# Tuning a minibinder against a Clostridium DUF2383 protein

A single valine sits near the middle of the binding site on this target, a DUF2383 domain-containing protein from Clostridium. It belongs to a nonpolar stretch of helix that gives way, one turn later, to a pair of arginines.

Target sequence: MNYTLSDLIQKLIDIEKDFFNIYVMLEEIFKNNSLAIYAVIKVIKRREKKHIEYYEKLKSSLTDESDESIEFYLYDRISKLLSEFKHNIKLPEIKNTQGLIKYTVEFKRDNIGLLVDVQGRLLEKIDDVNNNIYKILSQVIKDEEKQEKMFEKLLISK

Starting minibinder, 65 residues: MDVEKELEKVRKKLESDKSTPSKEMFFAYDVLLKEVSDDDDDEDAEEFYKEFLKIFKKFLKKLKK

A model of the two together, with the target as the first chain:
Amino acid sequence: MNYTLSDLIQKLIDIEKDFFNIYVMLEEIFKNNSLAIYAVIKVIKRREKKHIEYYEKLKSSLTDESDESIEFYLYDRISKLLSEFKHNIKLPEIKNTQGLIKYTVEFKRDNIGLLVDVQGRLLEKIDDVNNNIYKILSQVIKDEEKQEKMFEKLLISK
Amino acid sequence: MDVEKELEKVRKKLESDKSTPSKEMFFAYDVLLKEVSDDDDDEDAEEFYKEFLKIFKKFLKKLKK
């Protein structure tokens, strides 16, 4: 059985979907309690939905040629890392709109750290033959950094 | 209906009320504007704005009474 870049991207999508589902749960909690928190949740959900669509477009854009194989042993180790990250996505305790934005920023930072770790592991094994995996992960990391900075600006005090 | 004019009316009322709930809702308004200013898809933006108008009007109704 051969694992590919497409399989890796799907695991990243599944993590983003779990994160999105946190906001679905928070939306239900706050829709009758704090309209301000509820409103900010809806904005974050819209942005995160578009982010997931971006990943899905990246996956669907892969051809047989560009959807390169990942060595089974390496993929298995990466898959376990991603599964552990996914398992630790938990419903936060949110007290105000700043706390909600802070949670979002912290998740984006953790996700960037995960993606950089995954890219480093892949580069170690395929640095001489597969630039496409590195390029796609670089695009994903760059997009996550853009999203993190956008939300971080909403927290800037000075 | 001009959604943008309705949103501006909401902004002015939120800005004039200095209470903590109104400040939190004003922040939500700012978050909405930032999201939409980065978005080129007008079809989804109109529907999204209408959702927020309902939320903001519900808040203002609670603030009056």

Every structure and binding effect described here was computed, and none was measured. The binder met the target mainly through its second and third helices. Each mutant was built on the best design so far, the incumbent, and compared with it. Residues belong to the binder unless identified as the target's.

## Mutant 1

Glutamate 24 was changed to asparagine and alanine 28 to arginine, both in helix 2. Glu24 had hydrogen-bonded to target Thr97, including its backbone, while Ala28 grazed target Ala36, Ala39 and Val40. The pair appeared to leave predicted affinity far lower. No reliable pose emerged, but a long, charged arginine may have been hard to accommodate against such nonpolar neighbours.

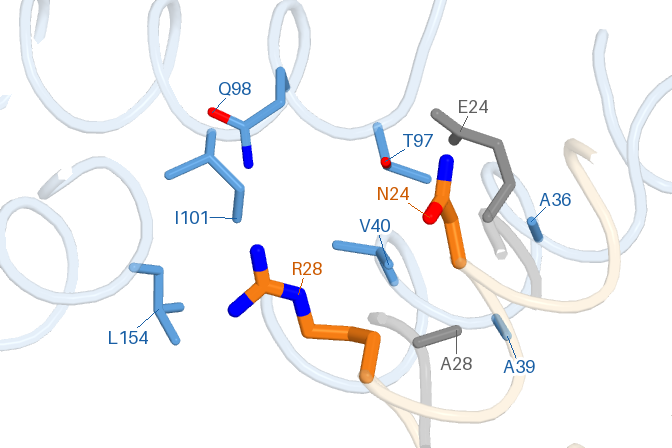
Alanine 28 to arginine and glutamate 24 to asparagine, laid onto the earlier pose near target Ala36, Val40 and Thr97, with old side chains gray, new ones orange and target residues blue. These views use one predicted model apiece and draw its polar contacts as dashes; the text follows the consensus of the predictions, so the two can differ.

## Mutant 2

Glutamate 35 became glycine and glutamate 51 became aspartate. Glu35 had touched target Val43 and formed salt bridges with target Arg46 and Arg47; Glu51 had only brushed target Lys42. In the prediction, this mutant roughly matched the incumbent, which was retained. Gly35 made a backbone hydrogen bond to target Arg47, and Asp51 had no stable contact. The lost salt bridges were apparently dispensable, perhaps because water competes for exposed charges.

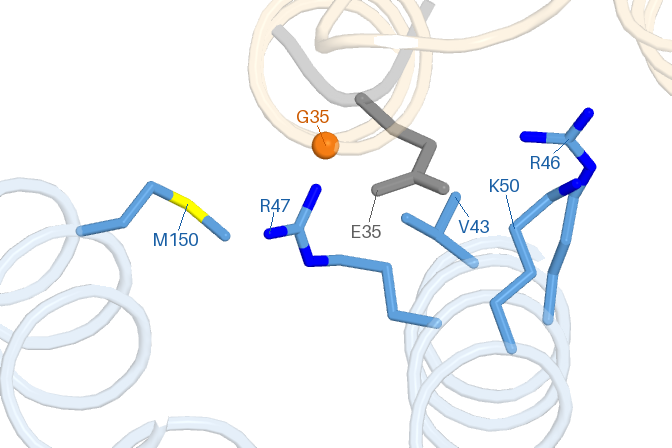
Glutamate 35 to glycine, beside target Val43, Arg46 and Arg47.

## Mutant 3

Glutamate 24 to asparagine, affecting the bonds to target Thr97, was paired with valine 31 to phenylalanine. Val31 had rested on target Val40, Val43 and Leu154. Predicted affinity fell sharply. Phe31 reached further, to target Ile44 and Phe151, but Leu32 and Lys34 lost their contacts and Asn24 no longer held target Thr97. The shorter amide probably could not replace the carboxylate, and the ring may have wedged its neighbours away.

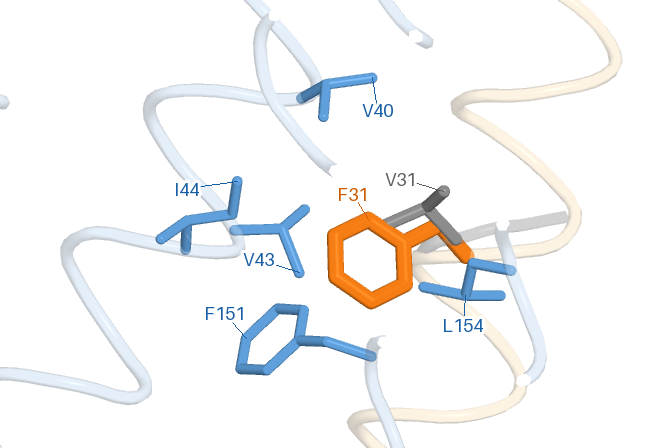
Valine 31 to phenylalanine, among target Val40, Val43, Ile44, Phe151 and Leu154.

## Mutant 4

Leucine 32, against target Val43, was changed to tryptophan, and isoleucine 55 to tyrosine. From helix 3, Ile55 had covered target Leu35, Tyr38, Ala39 and Lys42. The result was likely a much poorer binder than the incumbent. Trp32 found no new partner, and Tyr55 lost target Leu35 and Ala39, suggesting that large rings fitted this surface less closely than the aliphatic originals.

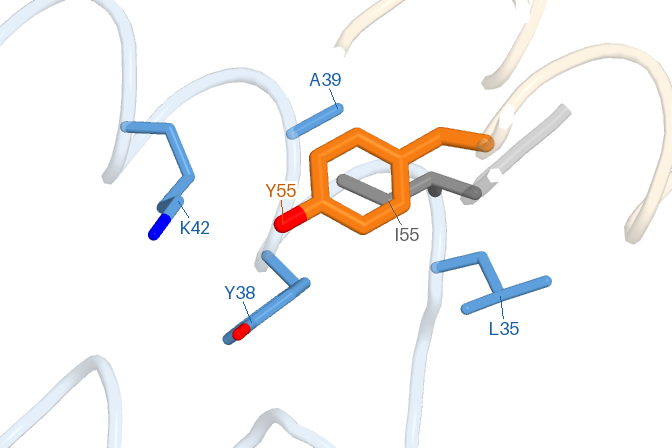
Isoleucine 55 to tyrosine, with target Leu35, Tyr38, Ala39 and Lys42.

## Mutant 5

Glutamate 35, partner of the target's two arginines, became alanine, and alanine 45, at the fringe of target Arg46, became lysine. On balance, predicted binding was about the same, and the incumbent stayed. Ala35 touched target Arg47 and Met150 and bonded to the arginine through its backbone, while Lys45 remained peripheral. Again, a small residue seemed an adequate replacement at position 35.

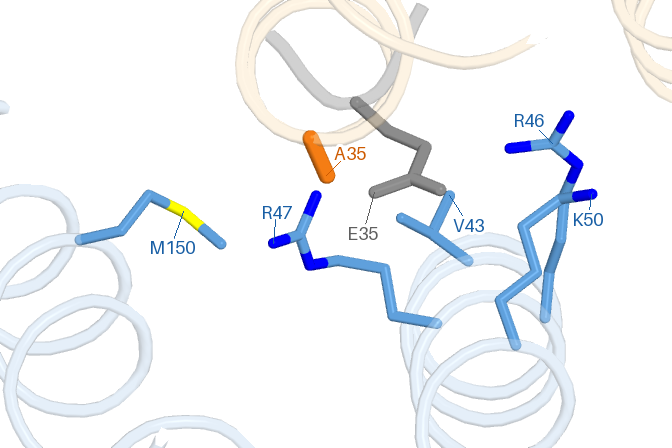
Glutamate 35 to alanine, near target Arg46, Arg47 and Met150.

## Mutant 6

Glutamate 24, bonded to target Thr97, was changed to isoleucine, and phenylalanine 48 to tyrosine. Phe48 had lain across target Lys42, Val43 and Arg46. These substitutions seemed to leave modelled affinity much lower. The pose shifted: Tyr48 kept only target Arg46, and Phe27 left target Thr97 and Ile101. Isoleucine still touched the threonine but could not hydrogen-bond through its side chain, which may have freed the binder to slide.

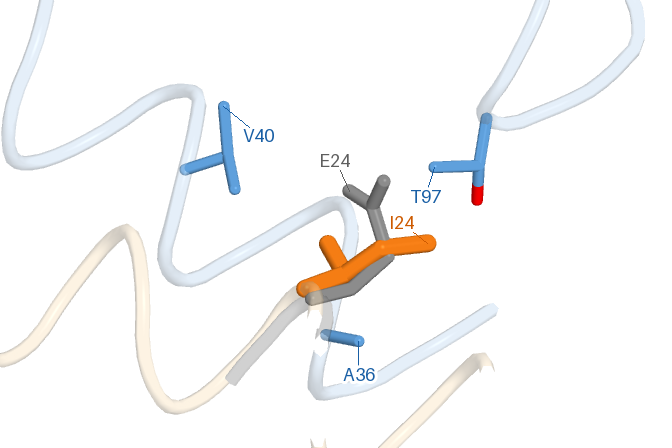
Glutamate 24 to isoleucine near target Ala36, Val40 and Thr97, with the old binder laid onto the new pose.

## Mutant 7

Aspartate 41, a loop residue without a stable contact, and isoleucine 55, on the patch around target Leu35, both became threonine. The mutant was predicted to underperform the incumbent. Thr41 stayed unengaged, and Thr55 hydrogen-bonded to target Lys42 but lost target Ala39. In the loop, Asp40 took over the salt bridges of Asp39. The new hydrogen bond probably did not repay the loss of nonpolar coverage.

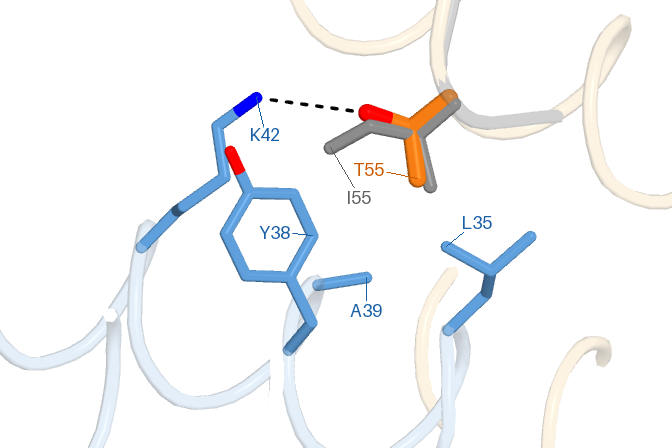
Isoleucine 55 to threonine, with target Leu35, Tyr38, Ala39 and Lys42.

## Mutant 8

Alanine 28, close to target Ala39, and phenylalanine 48, spanning target Lys42, Val43 and Arg46, both became isoleucine. Predicted affinity dropped steeply, and the complex could not be modelled with confidence. Both substitutions were nonpolar, so shape was the likelier problem: isoleucine is bulkier than alanine and lacks the flat reach of phenylalanine.

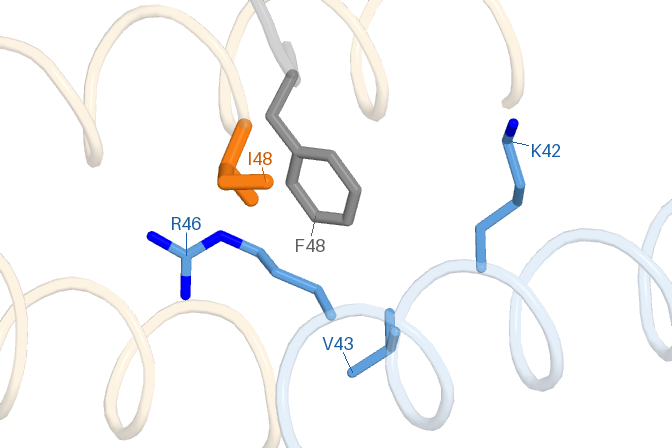
Phenylalanine 48 to isoleucine, with target Lys42, Val43 and Arg46.

## Mutant 9

Phenylalanine 52 was changed to tyrosine and phenylalanine 59 to leucine. Phe52 had sat against target Ala39, Lys42 and Val43, whereas Phe59 skimmed target Leu35. This was expected to be a far weaker binder. Tyr52 hydrogen-bonded to the backbone of target Ala39, but Phe27, Val31 and Lys34 each lost a contact. Making room for the hydroxyl may have displaced helix 2, although Leu59 could also have loosened the binder's fold.

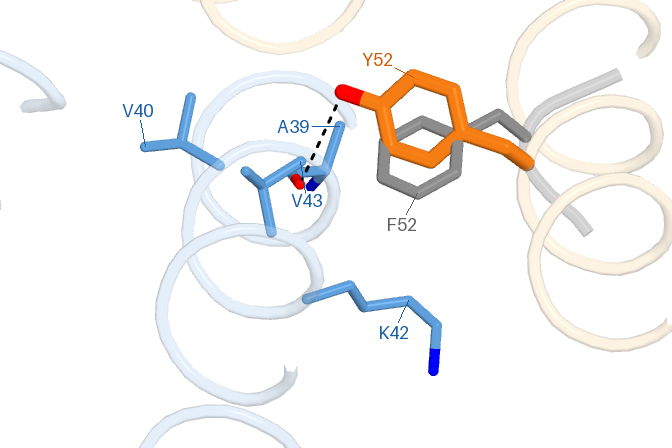
Phenylalanine 52 to tyrosine, facing target Ala39, Lys42 and Val43.

## Mutant 10

Phenylalanine 48, over target Lys42, Val43 and Arg46, became glutamate, and lysine 58, on target Leu35, became valine. The computed verdict was poorer binding. Val58 preserved its contact, while Glu48 formed a salt bridge with target Arg46 and gave up the other two partners. Charge pairing seemed a poor exchange for the ring's packing.

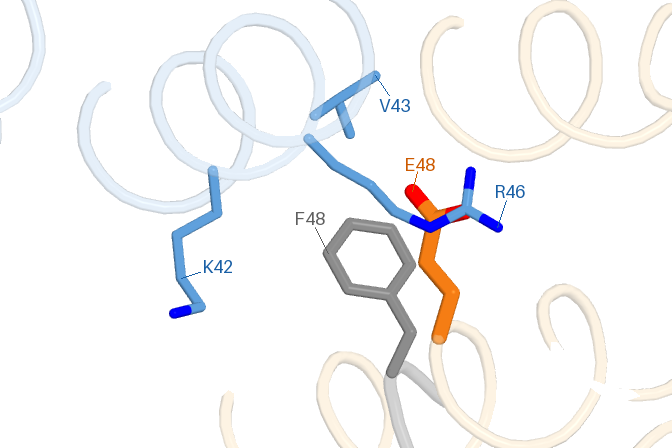
Phenylalanine 48 to glutamate, with target Lys42, Val43 and Arg46.

## Mutant 11

Phenylalanine 52, facing target Ala39, Lys42 and Val43, was changed to arginine, and phenylalanine 59, near target Leu35, to glutamine. Together they appeared to leave predicted affinity far lower. The binder's placement was too uncertain to read contacts from. Arginine would plausibly have buried a positive charge beside the target's lysine, and losing both rings may have weakened the binder's core.

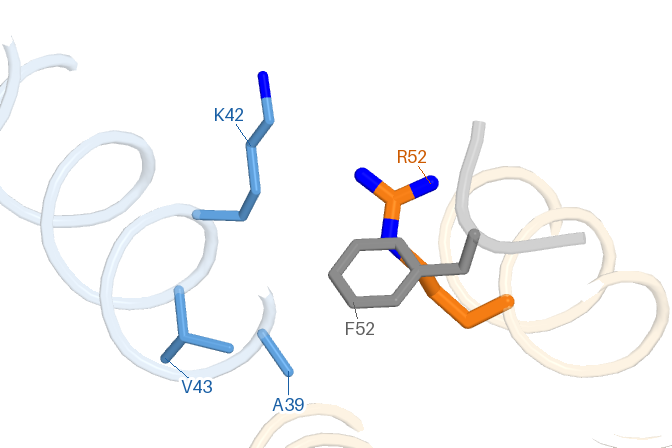
Phenylalanine 52 to arginine, with target Ala39, Lys42 and Val43.

## Mutant 12

The substitutions were aspartate 30 to arginine, aspartate 39 to glutamate, aspartate 42 to proline and lysine 58 to glutamate. Asp39 had paired with target Arg46 and Lys50, Lys58 had touched target Leu35, and the others had no stable partners. This mutant was predicted to outperform the incumbent and replaced it.

Glu58 still touched target Leu35, Asp40 assumed the loop's salt bridges, and the other new residues made no steady contact in this model. The contacts did not explain the gain, though proline may have suited the start of helix 3.

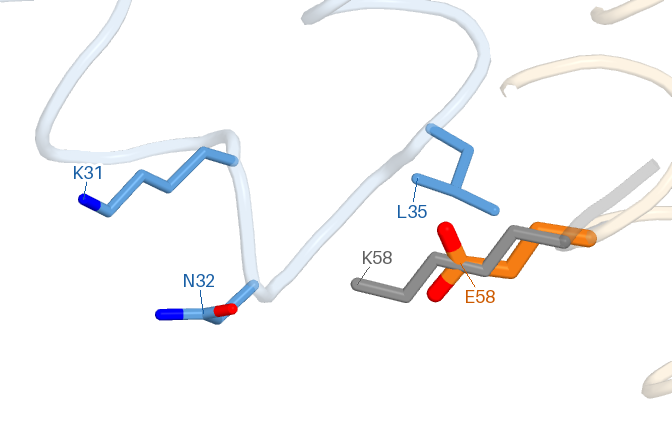
Lysine 58 to glutamate, near target Lys31, Asn32 and Leu35.

## Mutant 13

Lysine 34, which touched target Leu154, became methionine, and phenylalanine 52, against target Ala39, Lys42 and Val43, became leucine. Predicted affinity rose, and both substitutions were carried forward. Leu52 retained those partners, while Met34 added target Arg47, Met150 and Phe151. A flexible, uncharged chain probably suited this largely nonpolar patch better than lysine, but neither substitution was tested alone.

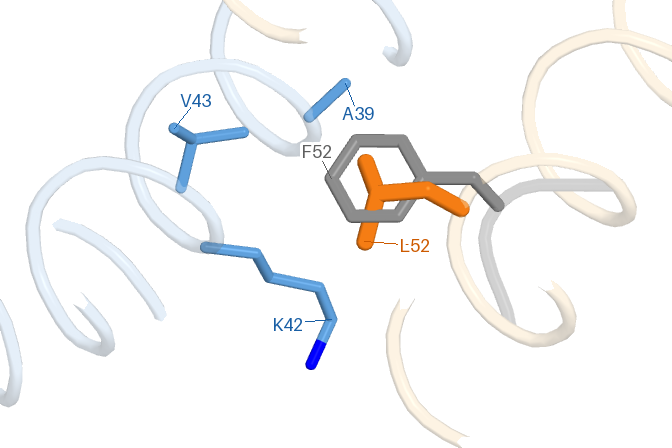
Phenylalanine 52 to leucine, with target Ala39, Lys42 and Val43.

## Mutant 14

This mutant combined leucine 32 to isoleucine, methionine 34 to phenylalanine, aspartate 38 to leucine and alanine 45 to glycine. Met34 had covered the patch around target Phe151, and Asp38 had formed salt bridges with target Arg47 and Lys146; Leu32 and Ala45 only brushed the target. It was likely a much poorer binder than the incumbent. Phe34 lost target Arg47 and Phe151, and Leu38 kept only target Met150. A stiffer side chain and the missing charge may both have contributed.

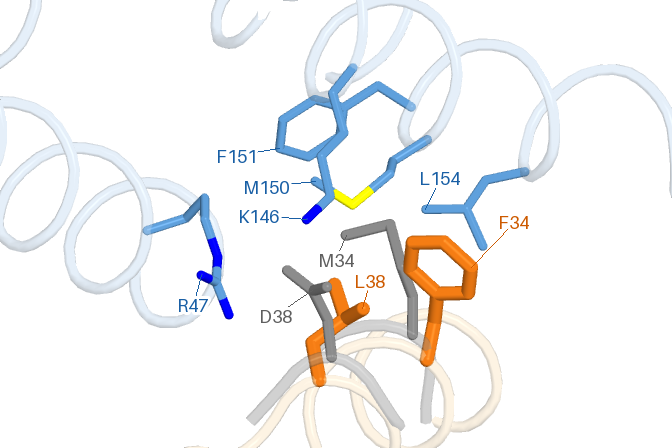
Methionine 34 to phenylalanine and aspartate 38 to leucine, with target Arg47, Lys146, Met150 and Phe151.

## Mutant 15

Glutamate 24 was changed to isoleucine and glutamate 39 back to aspartate. In the incumbent's model, Glu24 bonded to target Thr97, and Glu39 paired with target Arg46 and Lys50. Overall, predicted binding was far poorer. Asp39 made no stable contact, the pose shifted, and Phe27 left target Thr97, Gln98 and Ile101. The resemblance to mutant 6 suggested that Glu24 held this end of the binder in register.

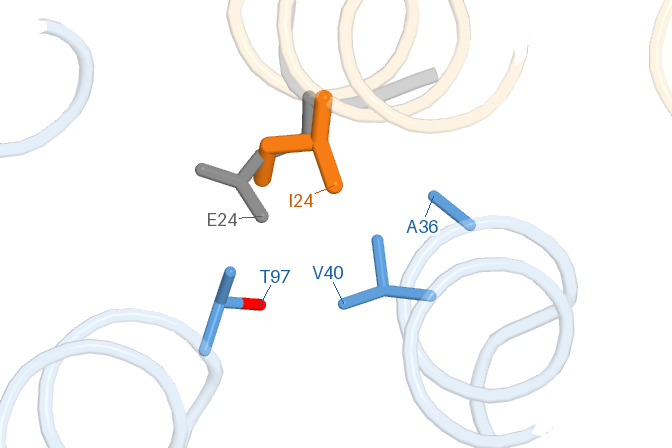
Glutamate 24 to isoleucine beside target Ala36, Val40 and Thr97, with the old binder laid onto the new pose.

## Mutant 16

Alanine 45, barely reaching target Arg46, became glutamate, and leucine 52, against target Ala39, Lys42 and Val43, became isoleucine. The pair seemed to leave predicted affinity far lower, and no dependable pose was found. Position 45 had tolerated lysine, so suspicion fell on isoleucine, which branches closer to the backbone than leucine or phenylalanine. An effect of the added negative charge could not be excluded.

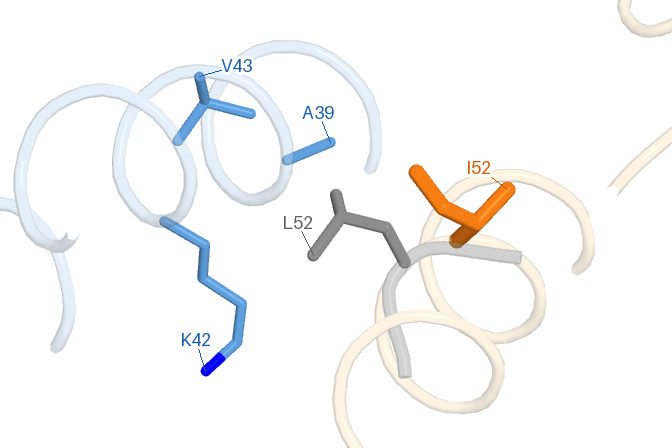
Leucine 52 to isoleucine, laid onto the earlier pose with target Ala39, Lys42 and Val43.

## Mutant 17

The substitutions were arginine 30 to aspartate, glutamate 35 to phenylalanine, alanine 45 to isoleucine and glutamate 51 to leucine. In the incumbent, Arg30 hydrogen-bonded to target Leu154 and Ser157, Glu35 paired with target Arg46, Arg47 and Lys50, and Glu51 with target Lys42; Ala45 was peripheral. The mutant was predicted to fall far short of the incumbent.

Phe35 spread onto target Ile44, Met150 and Phe151, and Leu51 reached target Ala39, but those polar bonds vanished and Val31 lost target Val43. Since smaller residues had been tolerated at position 35, crowding there or the loss of Arg30 seemed plausible causes.

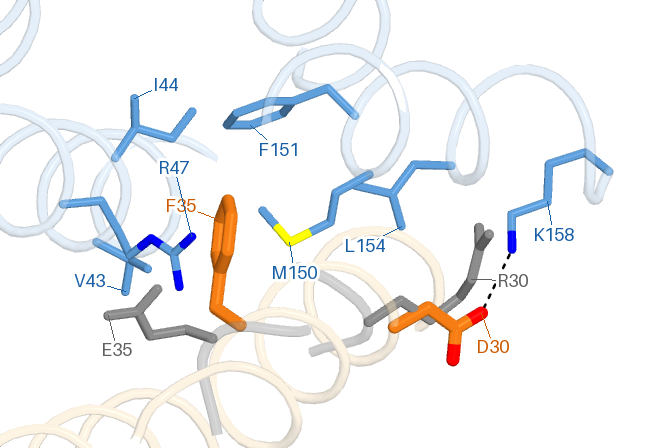
Glutamate 35 to phenylalanine and arginine 30 to aspartate, with target Val43, Arg47, Phe151 and Leu154.

## Mutant 18

In helix 3, aspartate 44 became alanine and lysine 54 became proline. Asp44 had formed a salt bridge with target Arg46, and Lys54 had no stable contact. Predicted affinity went up, and the mutant became the incumbent. Ala44 only grazed the arginine, Pro54 made no steady contact, and some packing was lost elsewhere, so the contacts left the gain unexplained. Alanine favors helices more than aspartate does, but proline usually disrupts them.

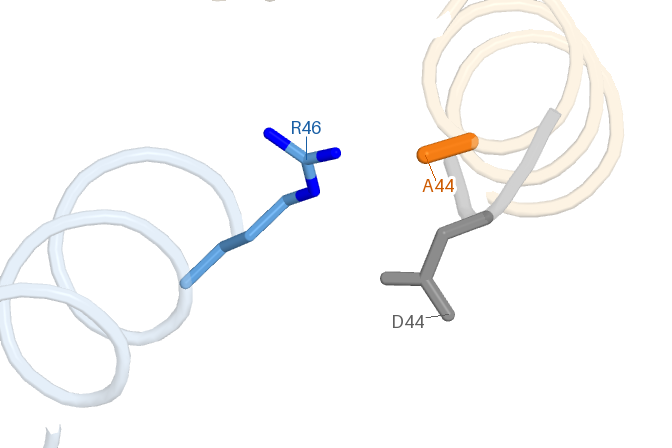
Aspartate 44 to alanine, beside target Arg46.

## What the target wants from a binder

The best design was mutant 18, which also carried the substitutions of mutants 12 and 13. It had a confidently modelled interface and was predicted to bind far better than the starting design.

Final sequence: MDVEKELEKVRKKLESDKSTPSKEMFFAYRVLLMEVSDEDDPEAAEEFYKELLPIFKEFLKKLKK

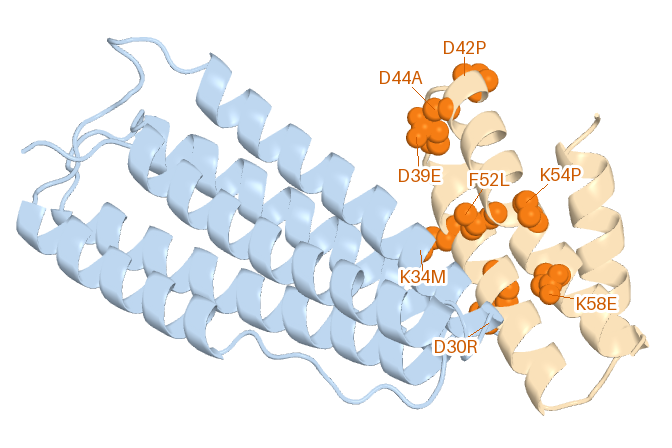
The final complex, with the target pale blue, the binder pale orange and side chains that differ from the start as orange spheres.

The predictions favored a closely fitted nonpolar centre. Phe27, Val31 and Met34 covered target Ile101, Val40, Val43, Met150, Phe151 and Leu154, with a small alanine at position 28. From helix 3, Phe48 lay on target Val43 and Arg46, leucine or phenylalanine suited position 52, and Ile55 covered the patch around target Leu35.

At the edges, the models favored Glu24 bonded to target Thr97, Arg30 reaching the target's C-terminal backbone, and acidic residues at 38 and 39 facing its lysines and arginines. The salt bridges from positions 35 and 44 appeared expendable.

The predictions disfavored replacing Glu24 or Phe48, enlarging position 28, adding rings at 31, 32, 34, 35 or 55, and placing polar residues at 52 or 55 or isoleucine at 52. Because substitutions always came in groups, each of these preferences remained an inference.